The surface that this nanobody covered lay along a helix of a WGR domain-containing protein from Pacificimonas flava, and took in neighboring strands and loops near both ends of the chain. It mixed aromatic and aliphatic side chains with charged ones.

Target sequence: MSANLPFKPLAFRACSENGRIARHYEIEASRDLFGGTIVETRWGRIGQRYRECRRFFPSEEEAAEYVRTILNRRAHAERRIGIPYRLF

Starting nanobody (VHH): QVQLVESGGGLVQPGGSLRLSCAASRSINSFLLAGWYRQAPGKERESVASHLVDDFILYADSVKGRFTISRDNAKNTVYLQMNSLKPEDTAVYYCTTLSLRRWRSSWGQGTQVTVSS

Predicted starting complex, target first:
């Protein structure tokens, strides 16, 4: 029997040495009462009010595709800014 | 429910290397995350390395440059190559996966890594 741990959002950050880049990104998903999936993202500069996006998907497969898409966008952003994201 | 079995731990001297393996009972292609956590005595469990979709790989600052996560989808296995080991790396290492179906982690039983003279 696997141990069940409390759900925790996936969170990661990119910080430059001089502090000019201080980005936070997090993603979480939950189910609604009707069996659909809600995906929430929060992002912005560390220490400031984060932007938020909340999307509803009728199926887990559609939500998974969306999450894969936004994670791929984060991977492209990492390459563009040249500062690696680290687990937070 | 996914079953995860970690192996490859052991006793090693500082500066040594170990390779951890995590065999999954189901395909790991469909998971959002496959990764490694560790817990030292008296400390909170911490993320070490995560292999996300599409080659997006994240490391904790404490292991960057020394540890490498990889996976072999044909064997449903996730690996953690641990080089330049330090006494601070001593912990039980857990493999985990994250599924969107319930947004909950599945965890293995852990494998002990001890770095000591």
């Amino acid at each position: 029997m696997s141990a069940n741990l409390p759900f925790k959002p996936l969170a990661f950050r990119a910080c430059s040495e001089n502090g000019r880049i201080a980005r936070h990104y997090e993603i979480e998903a939950s189910r609604d009462l009707f069996g659909g999936t809600i995906v929430e993202t929060r992002w912005g500069r560390i220490g400031q009010r984060y932007r938020e996006c909340r999307r509803f998907f009728p199926s887990e497969e559609e939500a998974a595709e969306y999450v894969r898409t936004i994670l791929n966008r984060r991977a492209h952003a990492e390459r563009r800014i040249g500062i690696p994201y680290r687990l937070f | 429910q996914v079953q995860l079995v970690e192996s490859g731990g052991g006793l090693v001297q500082p500066g040594g290397s170990l390779r951890l393996s995590c065999a999954a009972s189901r395909s790991i292609n469909s998971f959002l995350l496959a990764g490694w956590y560790r817990q030292a005595p008296g400390k909170e469990r911490e993320s070490v390395a995560s292999h996300l979709v599409d080659d997006f790989i994240l490391y904790a600052d404490s292991v960057k440059g020394r540890f490498t996560i990889s996976r072999d989808n044909a064997k449903n296995t996730v690996y953690l190559q641990m080089n330049s080991l330090k006494p601070e790396d001593t912990a039980v290492y857990y493999c985990t996966t994250l599924s969107l179906r319930r947004w909950r982690s599945s965890w293995g039983q852990g494998t002990q890594v001890t770095v000591s003279s």

Both chains are numbered sequentially, without an antibody numbering scheme. Every gain, loss and neutral result below is a computational estimate, as is every structure. Each candidate was made from the best design at that point, called the parent, and was compared with it.

The first candidate carried V53D in CDR2, where the valine had rested against R68 and L71 of the target helix. Predicted binding was weaker, and the starting design remained the parent. The variant could not be placed reliably on the target. An aspartate might seem a natural partner for R68, but the cost of putting a charge beside L71 probably outweighed that attraction.

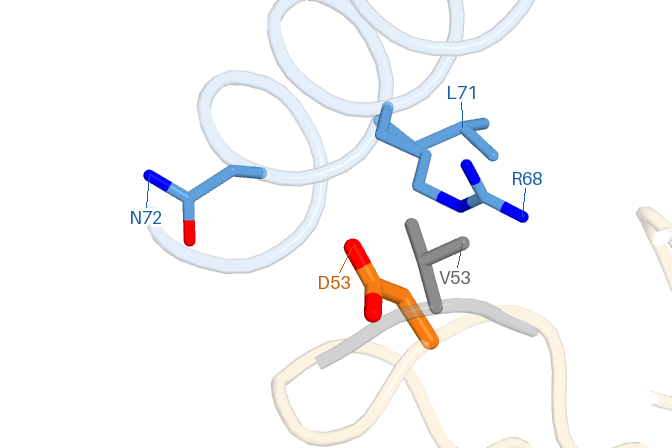
The V53D swap beside target R68, L71 and N72, with the old side chain in gray, the new one in orange and target residues in blue. In every panel, a dashed line is a polar contact in that particular model; the text counts only contacts that most of the models share.

L58R in CDR2 was paired with L100M in CDR3. L58 had sat among the target's F12, Y85 and L87, while L100 had touched its A64. The pair came out behind in the prediction and was dropped, with no dependable model of the complex. Arginine may have been ill suited to a hydrophobic patch next to the target's R86, although the methionine could also have contributed.

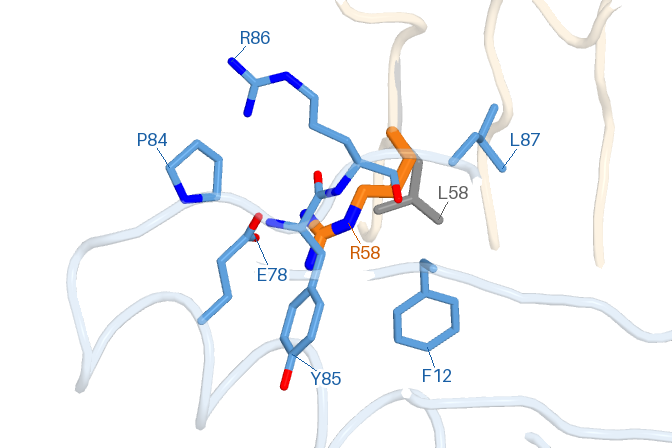
L58R near target F12, Y85, R86 and L87, with the variant laid onto the parent's pose.

F56S replaced a CDR2 phenylalanine that had reached across the target's F12, L71, R74, A75 and Y85. This swap was computed to be unfavorable and was not kept. The binding arrangement became uncertain, possibly because a small polar side chain suited these largely nonpolar surroundings poorly.

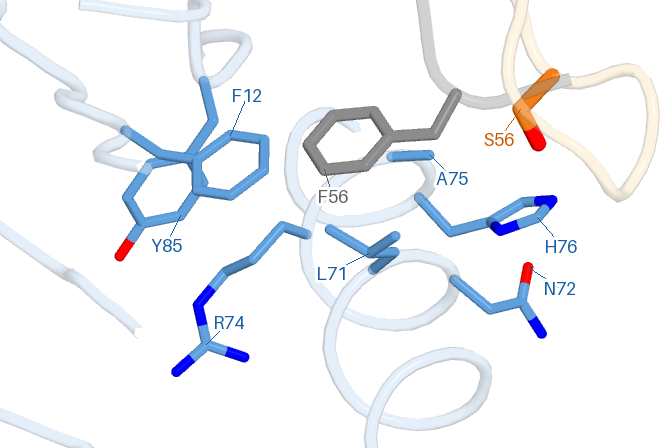
F56S among target F12, L71, R74, A75 and Y85.

F56I put a branched aliphatic side chain in place of the same ring, which had linked the target helix to F12 and Y85. It was predicted to be harmless but no improvement, so the parent stayed. The isoleucine touched the target's N72 and A75, and the binder's L52, V53 and L58 lost their respective contacts with L10, L71 and Y85. Meanwhile, binder D54 gained a hydrogen bond to target N72 and binder L100 reached A63, which may have offset the losses.

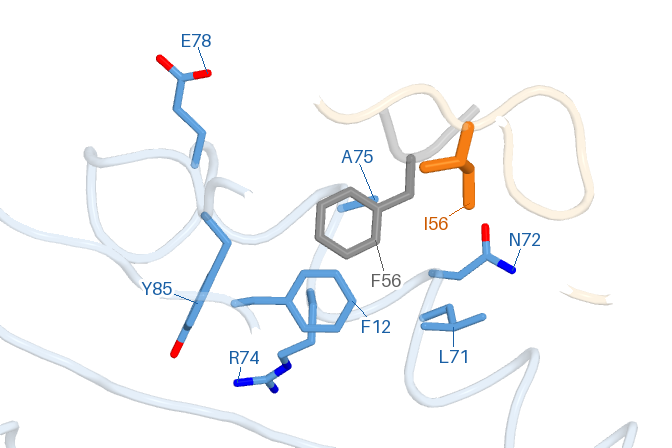
F56I with target F12, L71, N72, A75 and Y85.

F56A cut that ring, with its contacts to the target's F12, Y85 and helix, back to a methyl group. Predicted binding was about the same, and the parent again stood. The alanine only grazed target A75 and H76, and the binder's L52, V53 and L58 lost the same contacts as with isoleucine. The ring was evidently dispensable in this parent, so lost bulk alone could not account for the serine result. The contacts did not explain why alanine was tolerated.

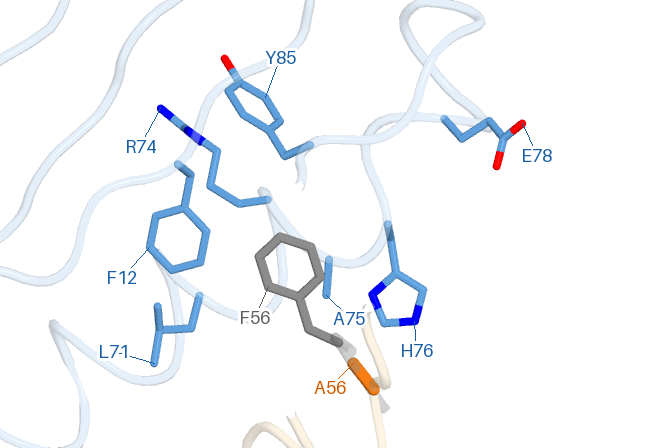
F56A near target F12, A75, H76 and Y85.

Another candidate combined F56L with W103H. Besides removing the ring next to the target's F12 and Y85, it replaced a CDR3 tryptophan that had lain against target F7, I27, E28 and A29. The result was a large predicted loss, and both swaps were discarded. No trustworthy pose emerged. Since position 56 had accepted other aliphatic residues, the polar histidine was the likelier suspect, but neither swap was tested alone.

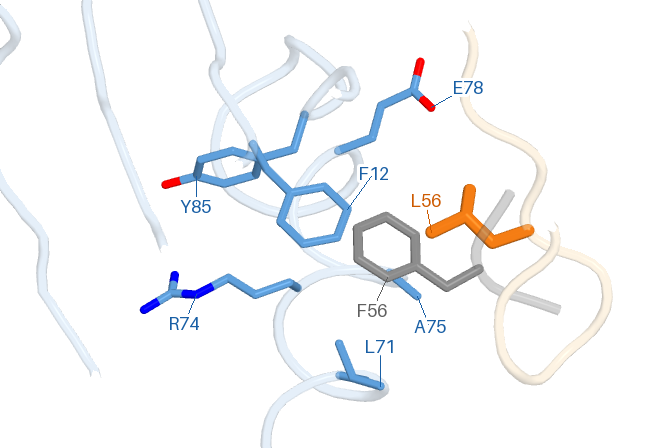
F56L beside target F12, L71, R74, A75 and Y85.

L58V shortened the CDR2 leucine that had nestled against the target's F12, Y85 and L87. The prediction came out level, and the leucine was retained. Valine touched target R86 and L87 but no longer the two aromatic residues, while binder D54 picked up a hydrogen bond to N72. A smaller hydrophobic residue apparently sufficed here.

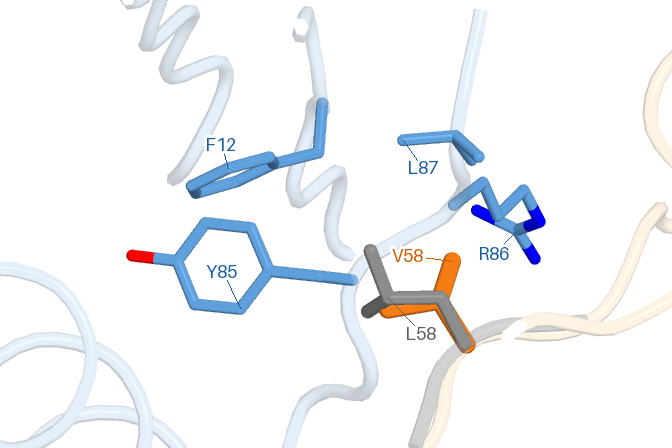
L58V with target F12, Y85, R86 and L87.

F56I was next combined with W103Y, changing both the ring beside the target's F12 and Y85 and the tryptophan beside its F7 and A29. This candidate fell behind the parent in the prediction and was set aside. Its position on the target was unresolved. F56I alone had been neutral, which pointed to the tyrosine, either by itself or in combination with the isoleucine.

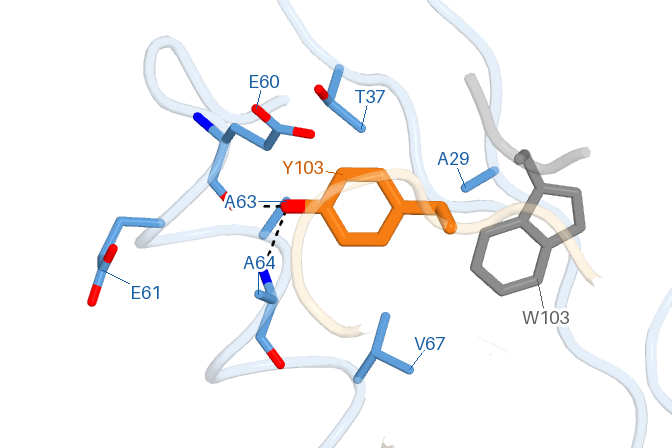
W103Y near target A29, T37, E60, A63, A64 and V67.

L100R introduced a charge into CDR3 where leucine had touched A64 on the target helix. It was predicted to be very harmful and was rejected. The modelling gave no reliable complex. Although the target's E60 and E61 were nearby, so was its R68, and the binder already had arginines at 101, 102 and 104. Further positive charge, or the loss of a nonpolar contact, may have unsettled the loop.

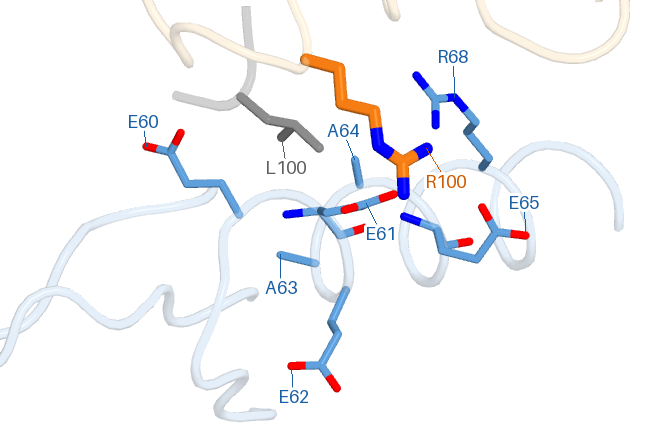
L100R near target E60, E61, A64 and R68, with the variant laid onto the parent's pose.

L52Y and L58F turned two CDR2 leucines into aromatic residues. L52 had touched the target's L10 and L71, and L58 its F12, Y85 and L87. Predicted binding was much weaker, and the parent was unchanged. The variant found no convincing placement. Crowding was a plausible cause, since both side chains grew, but their effects could not be separated.

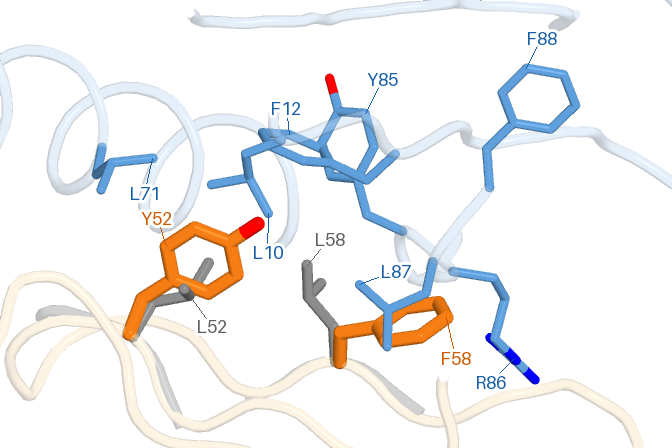
L52Y and L58F near target L10, F12, L71, Y85 and L87, with the variant laid onto the parent's pose.

W103L exchanged the CDR3 tryptophan, which had contacted the target's F7, I27, E28 and A29, for a smaller aliphatic residue. It brought a large predicted gain and became the parent. The leucine kept target F7 and settled against A63, A64 and V67 of the helix. Binder R101 gained a backbone-to-backbone hydrogen bond with target E61, binder R102 formed a salt bridge with E60, and framework Y37 met the target's K8. The binder's V53, L100 and W107 gave up contacts with L71, A64 and L5, respectively. Leucine probably fitted a nonpolar niche that suited the aromatic rings less well, letting CDR3 sit better against the acidic end of the helix.

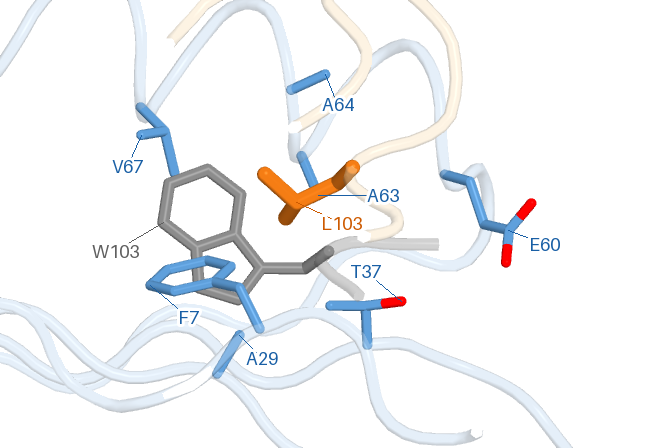
W103L with target F7, A29, A63, A64 and V67, showing the old binder laid onto the new pose.

L32V shortened a CDR1 leucine that, in the new parent, lay against the target's A64, V67 and R68. The swap was computed to be strongly unfavorable and was not adopted. Valine merely brushed target V67 and L71. CDR3 also lost the backbone bond from R101 to target E61, a salt bridge from R104 to E60, and the contact of S105 with F7. Leucine's longer reach seemed to support the seating of the neighboring loop as well as its own contact.

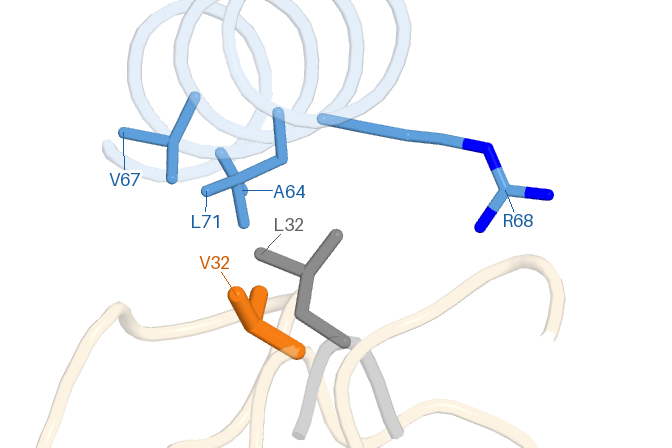
L32V facing target A64, V67, R68 and L71.

D54G removed a CDR2 aspartate that had been hydrogen bonded to the target's N72. This candidate came out ahead in the prediction and took over as the parent. Glycine made only glancing contact with target N72 and A75. Binder V53 regained L71, though binder R101 lost its backbone bond to E61. Added backbone freedom, or the removal of a charge from the interface, may have let CDR2 settle closer to the helix.

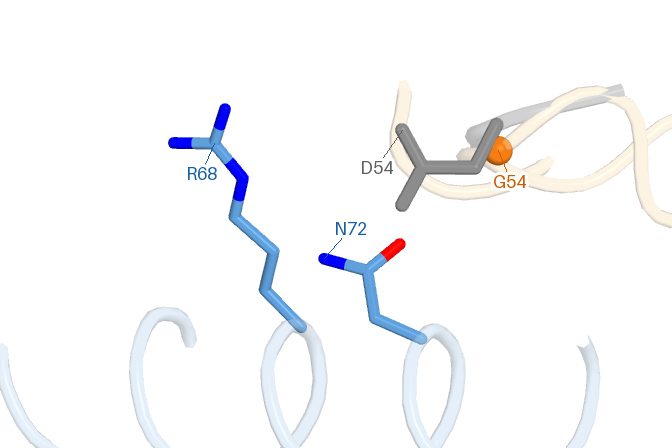
D54G near target R68 and N72.

L58Q and L103I were introduced together. L58 had touched the target's F12, Y85 and L87, and L103 its F7, A63, A64 and V67. The candidate finished far behind in the prediction and was not carried forward. Glutamine hydrogen bonded to the backbone of target Y85 and touched R86, while isoleucine kept the helix contacts but traded F7 for A29 and T37. The whole binder shifted: its L32, L33 and Y37 gained contacts, but its L52 left target L10 and L71, and its F56 left F12. The new hydrogen bond apparently did not make up for the disturbed hydrophobic fit, and either swap could have been responsible.

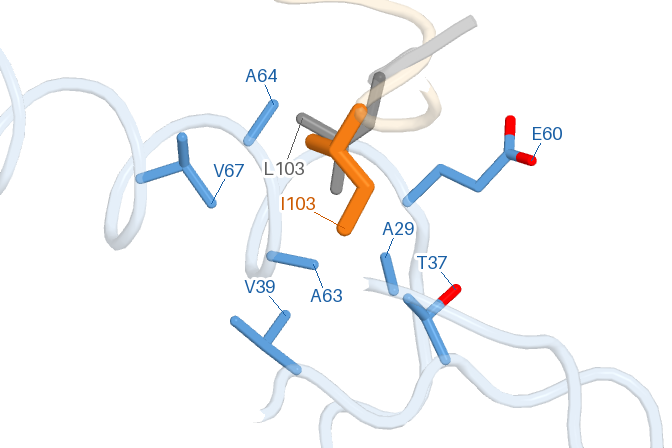
L103I among target A29, T37, A63, A64 and V67.

F56M put a flexible side chain in place of the ring, which in this parent touched the target's F12, R74, A75, E78 and Y85. Predicted binding weakened, so phenylalanine stayed. Methionine held all of these contacts except E78. Farther away, binder T96 and L98 gained contacts near the target's N-terminus, while binder L52 lost L10, L103 lost F7, and R101 lost a salt bridge with E61. Given the earlier tolerance of alanine, the loss may have reflected this wider rearrangement or the changed parent more than a need for the ring.

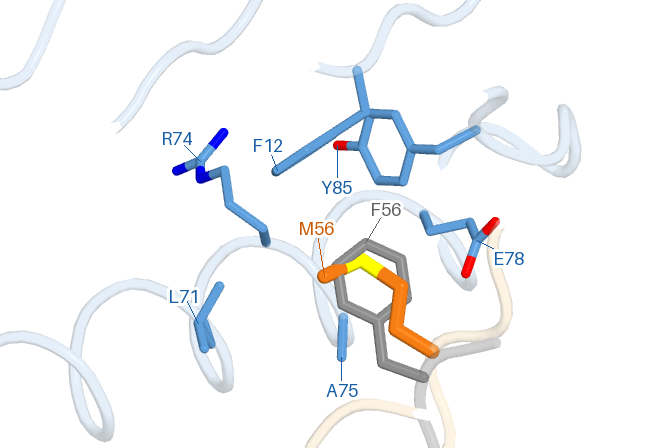
F56M with target F12, R74, A75, E78 and Y85.

L33K in CDR1 and L98N in CDR3 replaced leucines that had touched the target's L10 and F7, respectively. Together they were predicted to be very harmful, and neither was kept. Asparagine stayed against target F7, but lysine only skimmed K8. Binder D61 lost its contact with R86, R104 its salt bridge with E60, and S105 its backbone bond with P6. Polar groups on a nonpolar patch and a lysine near another lysine were both plausible causes.

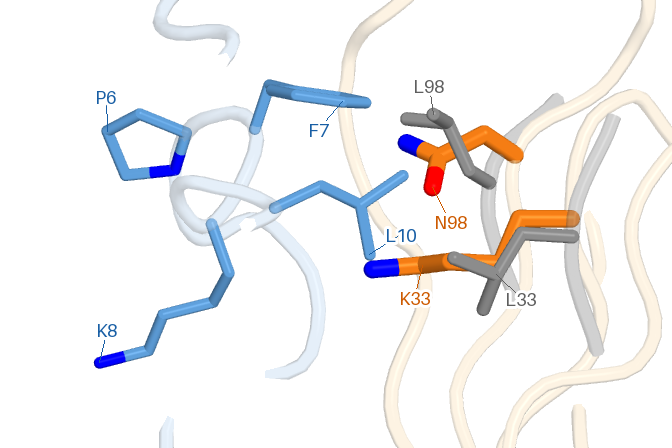
L33K and L98N beside target P6, F7, K8 and L10.

L98I and S105Q both altered CDR3. L98 had touched the target's F7, and S105 had also touched F7 while forming a backbone-to-backbone hydrogen bond with P6. The pair was computed to be favorable and became the parent. Isoleucine contacted both F7 and L10 of the target, although binder L52 lost L10. Glutamine preserved the serine's interactions and added a hydrogen bond to the backbone of target K8. Either change could have improved the fit along this N-terminal stretch, and the credit could not be divided.

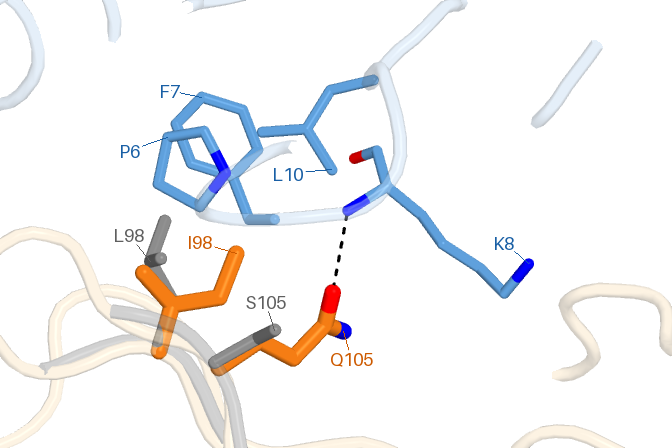
L98I and S105Q beside target P6, F7, K8 and L10.

I98Y placed an aromatic ring where the isoleucine had touched the target's F7 and L10. A large predicted loss followed, and isoleucine was retained. Tyrosine kept F7 but not L10. Binder L103 gained target A29 and lost A63, binder Y37 lost K8, and the salt bridge from binder R101 to E61 disappeared. The ring was probably too bulky for the site and displaced CDR3.

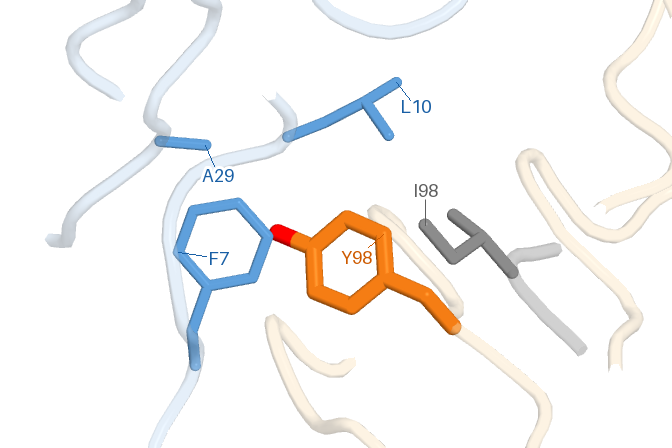
I98Y near target F7, L10 and A29.

The best design overall carried D54G, L98I, W103L and S105Q. It came out far ahead of the start in the prediction, and its interface was modelled with confidence.

Final nanobody: QVQLVESGGGLVQPGGSLRLSCAASRSINSFLLAGWYRQAPGKERESVASHLVGDFILYADSVKGRFTISRDNAKNTVYLQMNSLKPEDTAVYYCTTISLRRLRQSWGQGTQVTVSS

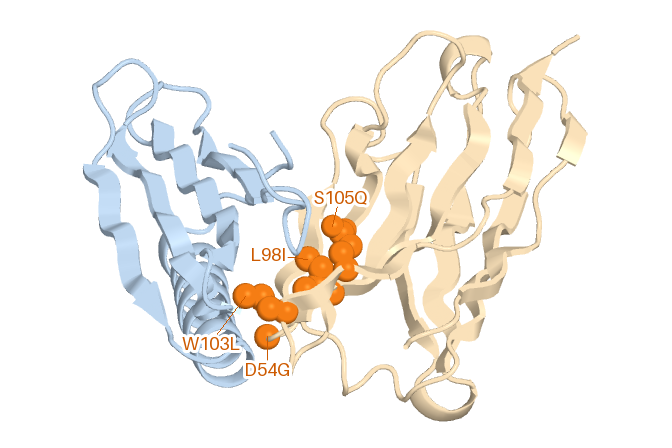
The whole final complex, with the target in pale blue, the binder in pale orange and the side chains that differ from the start as orange spheres.

For this target, the predictions favored closely fitted aliphatic side chains along the helix and the N-terminal stretch. The clearest preferences were for leucine at binder position 103, between target F7, A63, A64 and V67, and leucine at 32, long enough to lie against V67, R68 and L71. Isoleucine at 98 covered target F7 and L10, and was favored together with glutamine at 105, which bonded to the backbone of P6 and K8.

In CDR2, the favored arrangement had L52 and V53 on target L71, glycine at 54, and L58 against F12, Y85 and L87, with valine an acceptable substitute at 58 in the starting design. F56 made broad contact and was preferred to serine or methionine, though alanine and isoleucine matched it early on. Around this core, the final model paired binder R101 with target E61, R104 with E60, and D61 with R86, although those binder positions were never varied.

The predictions argued against aspartate at binder position 53, arginine at 100, valine at 32, and aromatic bulk at 98 or 103. With less certainty, because the swaps came in pairs, they also disfavored polar or charged residues at 33, 58 and 98, and larger rings at 52 and 58. Throughout, a good nonpolar fit appeared to matter more than any single hydrogen bond.